Notes on a nanobody against the bacterial adapter protein ClpS

The target was ClpS, the ATP-dependent Clp protease adapter protein from bacteria, which hands selected proteins to the Clp protease for degradation. Every structure and every outcome below was computed, not measured at the bench, so whether any of these designs really binds is unknown.

Target sequence: MATEPGQHRGTAILEREEARDAKPPRWKVVLLNDDYTTMEFVIHVLKSYFHKSHAEATELMLTVHEQGSAVAGVYSRDIAETKVAQVQAAATAEGHPLRCRAEPE
Starting nanobody: QVQLVESGGGLVQAGGSLRLSCAASGSTSRLWLMGWYRQAPGKQRDFLAVIDSDGNTTYADSVKGRFTISRDNAKNTAYLQMNSLKVEDTAVYYCAAALEGGPMRLYWGQGTQVTVSS

Here is the predicted structure of the unmutated complex.
């Protein structure tokens, strides 16, 4: 999809009838619950890779546990795929089976 | 391995206050998180507040400013001070806990009823 110079910034413009042409789709990065990854490691991941405050990370970690998954952030596709790779590499390095995926919003 | 017993529930008028307690026993040497949830009839269980062993707290937006969580590490006990209670706060209140270094698992108490009358 070609990008036009000088566009991009008004959300009101993107909500008009021409909005079909404006925005690439956004991608959710989702953390998944498992029975082995520690809660402390999930908080660490949310703070380190998703820039959550301690309070935000704690609440999201509890959501992962209770709901089976939680959205850690929403990004362009390339950034979302990079976040997934970073999380999976960190989990492997620390010996956790934590899973993370990107999916369209 | 961890047992949680809530107390302090009951009937209270709107605008009033109530203090809940949760005592942990059993294998508590690694007790890290203690927190409170509630469940109203026909609704999903809602997160309210959690406190870690260093005293860092997290609150749900719905109760921020009205509820205060605290803990006494020597007694393995957490408290929920509930002020300015509203009828919509009526629910069963559950204590929850997590152990440091353990898997993603919460331990739960049996719940204590809080009923707020208008």
């Amino acid at each position: 999809m070609a990008t036009e110079p000088g566009q991009h910034r008004g959300t009101a413009i993107l909500e008009r009838e021409e909005a079909r042409d404006a925005k690439p789709p956004r991608w959710k990065v989702v953390l998944l619950n498992d029975d082995y990854t520690t809660m402390e490691f999930v908080i660490h991941v949310l703070k380190s890779y998703f820039h959550k405050s301690h309070a935000e990370a704690t609440e999201l970690m509890l959501t992962v546990h209770e709901q089976g998954s939680a959205v850690a952030g929403v990004y362009s596709r390339d950034i979302a795929e990079t976040k997934v790779a970073q999380v999976q590499a960190a989990a492997t390095a620390e010996g956790h089976p934590l899973r993370c995926r990107a999916e369209p919003e | 391995q961890v047992q949680l017993v809530e107390s302090g529930g009951g009937l209270v008028q709107a605008g009033g206050s109530l203090r809940l307690s949760c005592a942990a026993s059993g294998s508590t040497s690694r007790l890290w998180l203690m927190g409170w949830y509630r469940q109203a009839p026909g609704k999903q269980r809602d997160f309210l507040a959690v406190i870690d062993s260093d005293g860092n707290t997290t609150y749900a937006d719905s109760v921020k400013g009205r509820f205060t969580i605290s803990r006494d590490n020597a007694k393995n006990t957490a408290y929920l001070q509930m002020n300015s209670l509203k009828v919509e706060d009526t629910a069963v209140y559950y204590c929850a806990a997590a152990l440091e270094g353990g898997p993603m698992r919460l331990y739960w108490g049996q719940g204590t009823q809080v009923t707020v009358s208008s």

Residues are numbered sequentially along each chain as shown, not by an antibody scheme.

The starting design sat on a largely helical patch of ClpS, with Met39, Glu40, Val42 and Ile43 on one side, His54 to His65 on the other, and a loop from Asn33 to Thr38 beside them. The patch is greasy at its center, with acidic residues and histidines around it. The binder's third loop (CDR3) did most of the work. Its Met104 packed against the target's Met39, Val42, Val64 and His65 and made backbone hydrogen bonds to Thr37 and His65, while its Leu106 packed against Met39, Leu62 and His65. Ala98 lay against Met39, and the backbone of Gly101 hydrogen-bonded to Glu40. Binder Glu100 sat close to Glu40, an unfavorable pairing of like charges. From the first loop (CDR1), Trp32 covered Met39, Glu40 and Ile43. Framework residues Tyr37 and Phe47, with Val50 and Thr58 of the second loop (CDR2), reached Glu66, Glu59, Leu62 and Ala55.

1. The first variant carried glycine in place of Ala98, near the start of CDR3. It was a better predicted binder than the starting design, and the edit was kept. Ala98 had packed on the target's Met39; Gly98 made only slight contact there, and Leu106 also lost its packing on Met39. In exchange, Gly102 formed a backbone-to-backbone hydrogen bond with Met39. A plausible reading is that the smaller residue let the loop settle closer to the target's backbone.

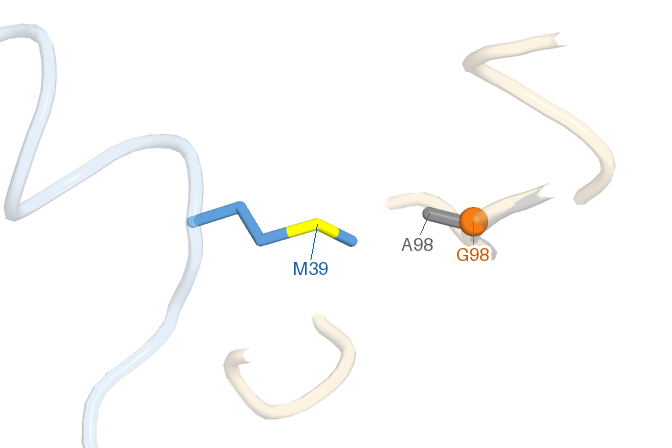
Glycine in place of Ala98, with the old side chain in gray, the new residue in orange and the target's Met39 in blue. Only one of the repeated predictions is pictured each time, with dashes for its possible hydrogen bonds; the text goes by what most predictions agree on, which may be fewer bonds.

2. This variant put valine in place of Leu99, the next residue along CDR3. It scored below the parent sequence, which stayed as it was. Leu99 had made slight contact with the target's Met39; Val99 held no steady contact with the target, and Trp32 lost its packing on Met39. Valine is shorter than leucine, which may be why the contact went, though the loss at Trp32 was the larger change.

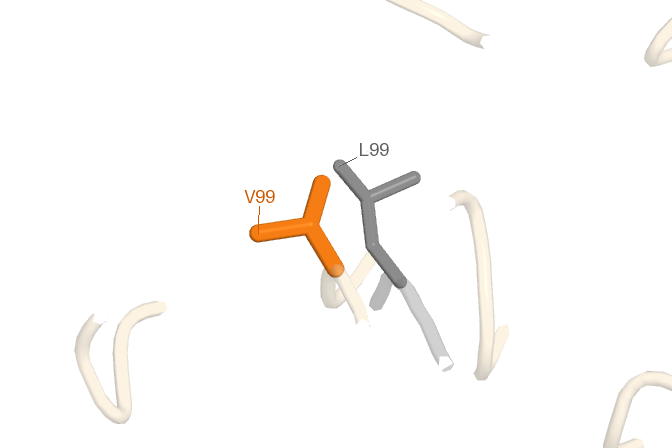
Valine in place of Leu99, with no target residue close enough to be drawn.

3. Here tyrosine took the place of Asn56, in CDR2. The variant was expected to be a much weaker binder, and asparagine stayed. Asn56 had only grazed the target's His54. With Tyr56 the model could not settle on a reliable way for the two proteins to sit together, so there were no new contacts to interpret. The much larger ring may have been hard to fit beside His54.

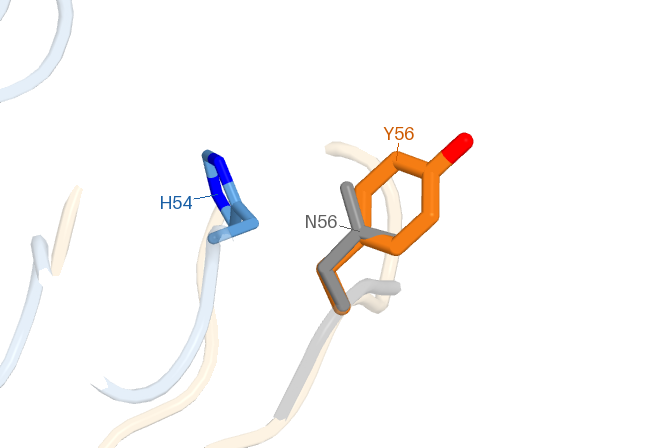
Tyrosine in place of Asn56, near the target's His54.

4. Two CDR3 edits came together: glutamate in place of Gly98 and methionine in place of Leu106. The variant scored far below the parent sequence, and neither edit was kept. Before, Gly98 lay lightly on the target's Met39, while Leu106 packed on Leu62 and His65 and made a backbone hydrogen bond to His65. Afterward no trustworthy arrangement was predicted. A charge facing greasy Met39 is one possible cause, but the pair was not separated, so the fault cannot be assigned.

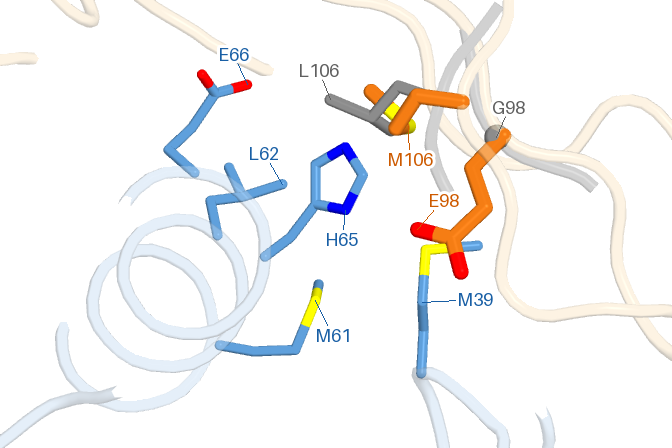
Glutamate in place of Gly98 and methionine in place of Leu106, laid onto the earlier design's pose, with the target's Met39, Met61, Leu62, His65 and Glu66.

5. The edit was serine in place of Gly101, in the middle of CDR3. This variant was a far poorer predicted binder, and Gly101 stayed in the parent sequence. The glycine's backbone had hydrogen-bonded to the target's Glu40; with Ser101 the predicted complex was no longer dependable. The old contacts do not show why so small a side chain should matter this much in this version of the loop.

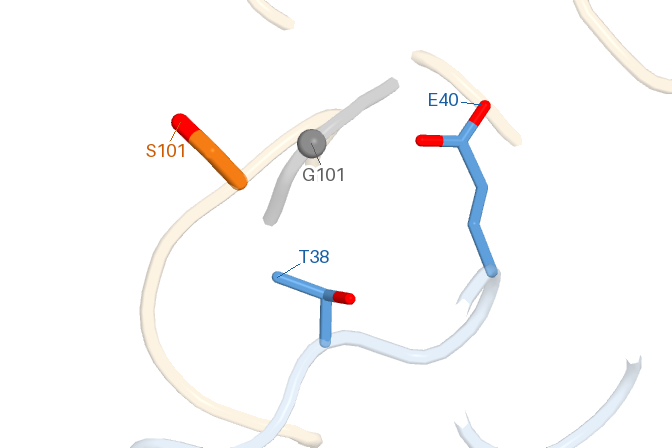
Serine in place of Gly101, with the target's Thr38 and Glu40.

6. Position 56 was changed again, this time with serine in place of Asn56. The variant scored below the parent sequence, which was left alone. Ser56 touched the target's His54 as lightly as Asn56 had, and no other contact change stood out. The contacts therefore do not explain the drop.

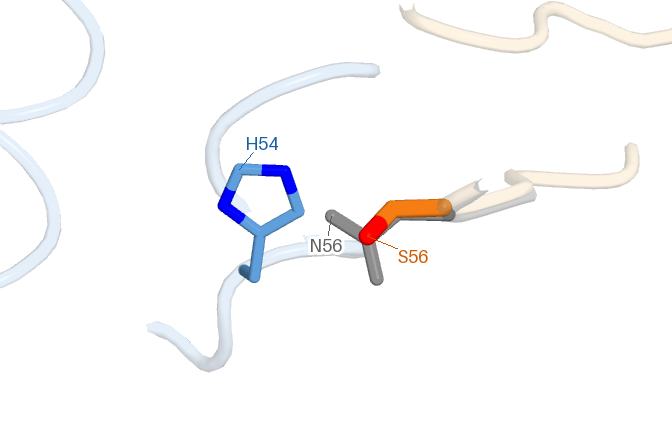
Serine in place of Asn56, near the target's His54.

7. This variant had lysine in place of Gly102, in CDR3. It was expected to be a weaker binder than the parent sequence, and glycine was retained. Gly102 had shared a backbone-to-backbone hydrogen bond with the target's Met39. Lys102 lost it and merely brushed Thr38, although Met104 gained packing on Met61 and His65. The long, charged side chain may have disturbed the loop without finding a partner of its own.

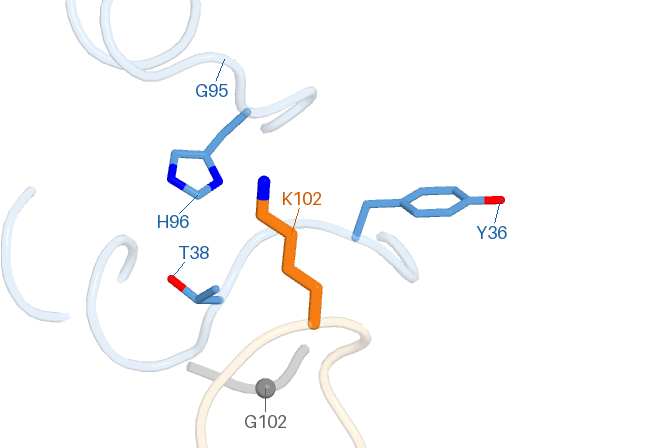
Lysine in place of Gly102, with the target's Tyr36, Thr38, Gly95 and His96.

8. Two edits were made at once: phenylalanine in place of Leu33, in CDR1, and histidine in place of Tyr59, in CDR2. The result was a far poorer predicted binder, and both original residues stayed. Leu33 had lightly touched the target's Met39 and Met61, and Tyr59 had lightly touched Glu59. The variant gave no reliable placement on ClpS. Phenylalanine is bulkier than leucine and may have crowded the methionines, but the histidine could equally be to blame.

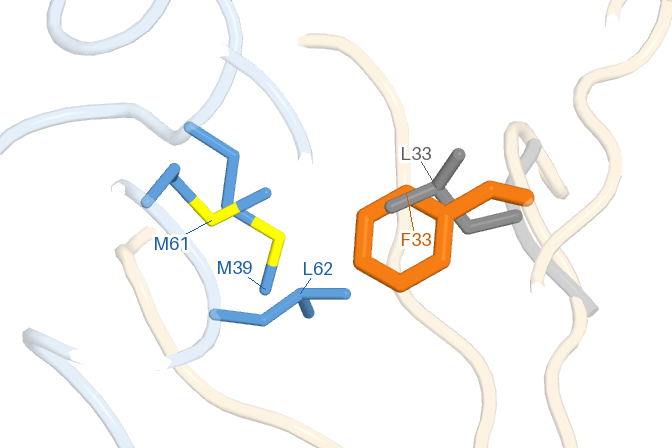
Phenylalanine in place of Leu33, with the target's Met39, Met61 and Leu62.

9. Lysine was placed at the end of CDR3 in place of Leu106. The variant scored far below the parent sequence, so leucine remained. Leu106 had packed on the target's Leu62 and His65, with a backbone hydrogen bond to His65. Once Lys106 was in place, the predicted binding arrangement became unreliable. A likely reason is that a charged side chain is poorly suited to a spot where leucine had been resting on leucine.

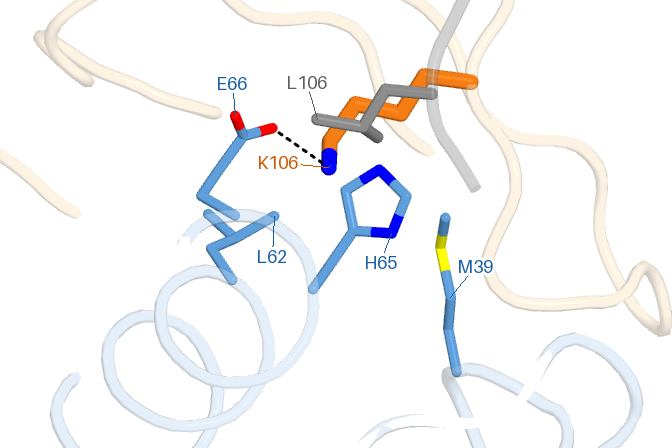
Lysine in place of Leu106, with the target's Met39, Leu62, His65 and Glu66.

10. This variant paired lysine in place of Asp52, in CDR2, with phenylalanine in place of Pro103, in CDR3. It was a poorer predicted binder, and neither edit went forward. Both new residues did make contacts: Lys52 hydrogen-bonded to and packed on the target's His54, which Asp52 had only grazed, and Phe103 packed on Asp35 and Tyr36, where Pro103 had packed on Tyr36 alone. Elsewhere, Met104 lost its backbone hydrogen bond to His65 and Leu106 lost its packing on Leu62. The new contacts may have come at the expense of the greasy center, though which edit was responsible is unknown.

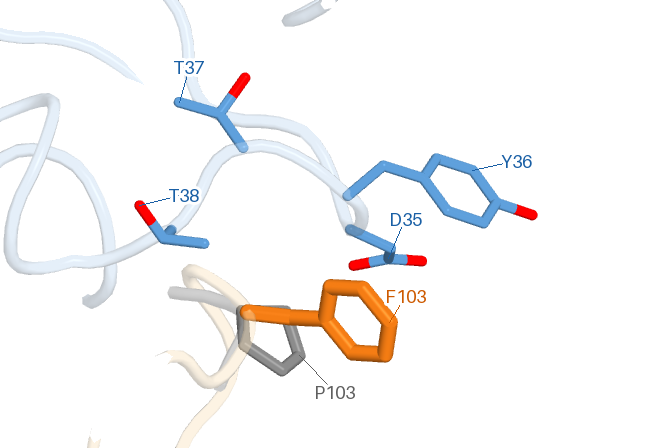
Phenylalanine in place of Pro103, with the target's Asp35, Tyr36, Thr37 and Thr38.

11. Again there were two edits: tyrosine in place of Trp32, in CDR1, and glycine in place of Pro103, in CDR3. Together they scored above the parent sequence, and both were carried forward. Tyr32 packed on the same target residues as Trp32 had: Met39, Glu40 and Ile43. Gly103 gave up the proline's packing on Tyr36 for light contacts along Asp35 to Met39. Leu33 and Leu106 now packed on Met39, and Asp52 hydrogen-bonded to His54. The backbone bonds from Gly102 to Met39 and from Leu106 to His65 were lost. Added packing on Met39 may have outweighed them, but the two edits were not tested apart.

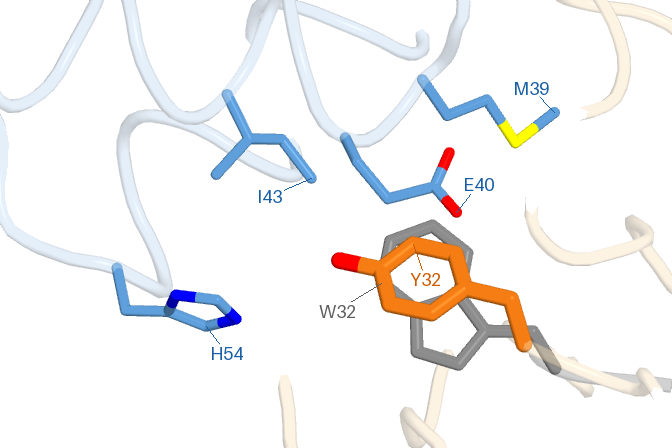
Tyrosine in place of Trp32, with the target's Met39, Glu40, Ile43 and His54.

12. Serine was tried once more in place of Gly101, now alongside Tyr32 and Gly103. This time the variant was expected to be a much stronger binder than the parent sequence, and Ser101 was kept. The backbone hydrogen bond to the target's Glu40 disappeared, and Ser101 only grazed Thr38. Gly103 gained a backbone-to-backbone hydrogen bond with Asp35, while Met104 lost the one it had with Thr37. Glu100 no longer crowded Glu40, and easing that repulsion may have helped. The same edit had failed before Tyr32 and Gly103 were present, so its value appears to depend on one or both of them.

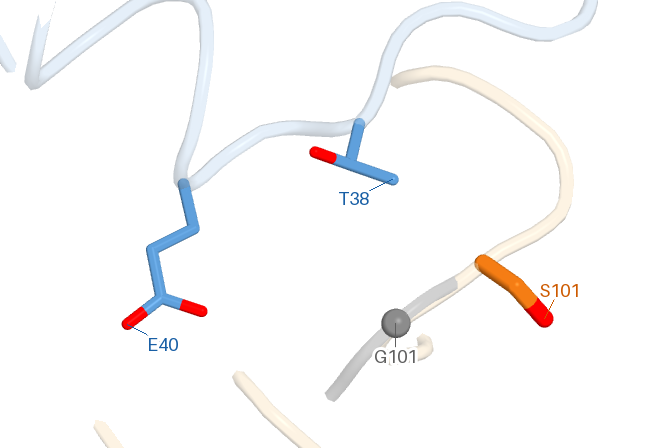
Serine in place of Gly101, in the variant with Tyr32 and Gly103, with the target's Thr38 and Glu40.

13. Two CDR3 positions changed together: leucine in place of Gly98 and proline in place of Ser101. The variant scored far below the parent sequence, and both edits were dropped. Gly98 and Ser101 had each made only light contact, with the target's Met39 and Thr38 respectively, yet the altered loop had no dependable predicted position. Proline is stiff and leucine much larger than glycine; either could have upset the loop, and the pair was not separated.

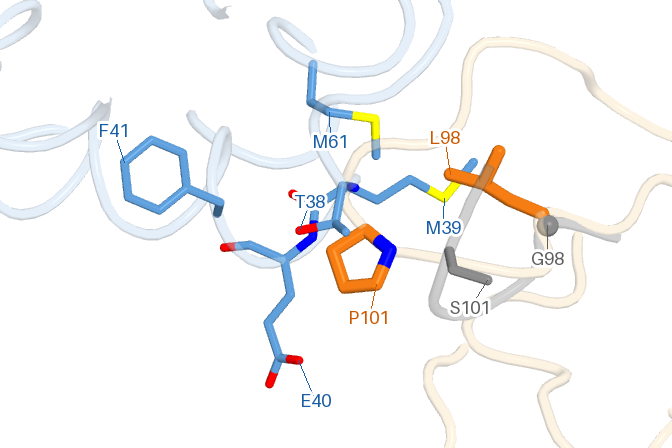
Leucine in place of Gly98 and proline in place of Ser101, laid onto the earlier design's pose, with the target's Thr38, Met39, Glu40, Phe41 and Met61.

14. The edit was threonine in place of Gly103. It made a far poorer predicted binder, and glycine stayed. Gly103 had been joined to the target's Asp35 by a backbone-to-backbone hydrogen bond; with Thr103 no arrangement could be trusted. Glycine has no side chain, so even threonine's modest bulk may have been too much this close to the target loop.

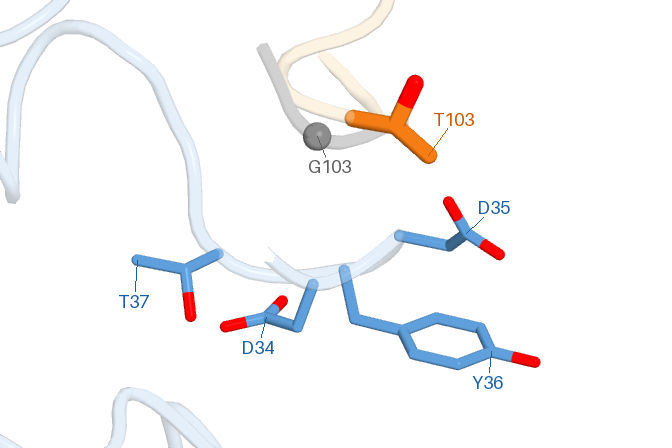
Threonine in place of Gly103, with the target's Asp34, Asp35, Tyr36 and Thr37.

15. Aspartate replaced the neighboring Met104. The variant was expected to be a far weaker binder, and methionine was retained. Met104 had packed on the target's Asn33, Met39, Val42, Met61, Val64 and His65, the broadest contact in the interface. With Asp104 the predicted pose was no longer reliable. A short, charged side chain cannot replace that greasy packing, which probably accounts for much of the fall.

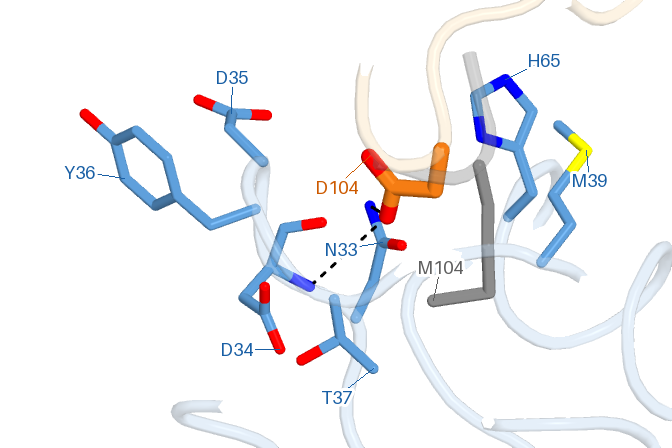
Aspartate in place of Met104, with the target's Asn33, Asp34, Asp35, Tyr36, Thr37, Met39 and His65.

16. Aspartate was then tried in place of Gly103. The variant scored far below the parent sequence, which was unchanged. Asp103 lost the backbone hydrogen bond with the target's Asp35 and set a second negative charge near it. Met104 gained packing on Thr37 but lost its packing on Met39, Met61 and His65. Repulsion between the two acids probably pushed this part of the loop out of place.

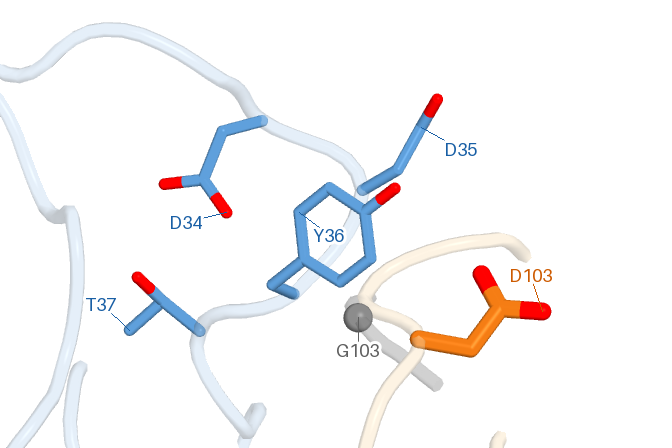
Aspartate in place of Gly103, with the target's Asp34, Asp35, Tyr36 and Thr37.

The best design overall was therefore the one reached in the twelfth paragraph. It differs from the start by Tyr32, Gly98, Ser101 and Gly103, and is a far better predicted binder than the starting design, with a confidently modelled interface.

Final nanobody: QVQLVESGGGLVQAGGSLRLSCAASGSTSRLYLMGWYRQAPGKQRDFLAVIDSDGNTTYADSVKGRFTISRDNAKNTAYLQMNSLKVEDTAVYYCAAGLESGGMRLYWGQGTQVTVSS

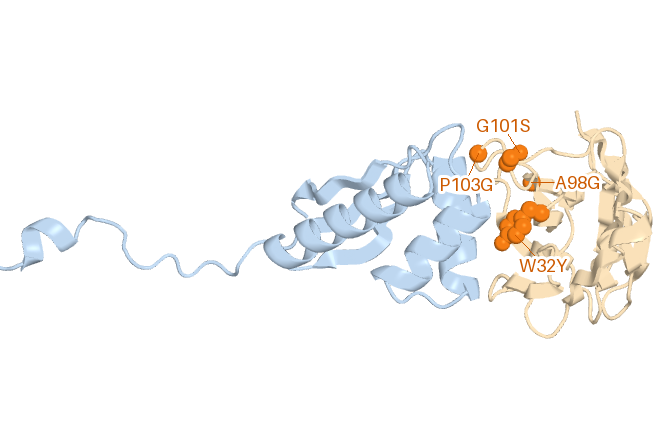
The whole final complex, with the target in pale blue, the binder in pale orange and the side chains that differ from the start as orange spheres.

What this target wants from a binder, as far as the predictions favor anything, is a greasy center held by a close-fitting loop. Position 104 carries the most: a long, flexible, uncharged side chain such as methionine suits the pocket formed by Met39, Val42, Met61, Val64 and His65, and aspartate does not. Leucine at 106 suits Met39 and Leu62, and lysine there was strongly disfavored; methionine was tried only alongside another edit, so it remains open. Position 32 favors an aromatic residue over Met39 and Glu40, and both tryptophan and tyrosine filled that role. Leu33, Phe47, Val50 and Thr58 complete the packing.

Position 103 favors glycine in the final loop, where its backbone can pair with Asp35; threonine and aspartate both failed there, and extra negative charge beside Asp35 is best avoided. Glycine also looks preferable at 98, although the larger residues tried there came with other edits. Serine at 101 helped only once Tyr32 and Gly103 were in place, so it should be judged together with them. Leucine at 99 and asparagine at 56 were each favored over the replacements tried, even though they touch the target only lightly. The broader lesson is to protect the greasy center and the shape of the loop before adding new contacts at the edge.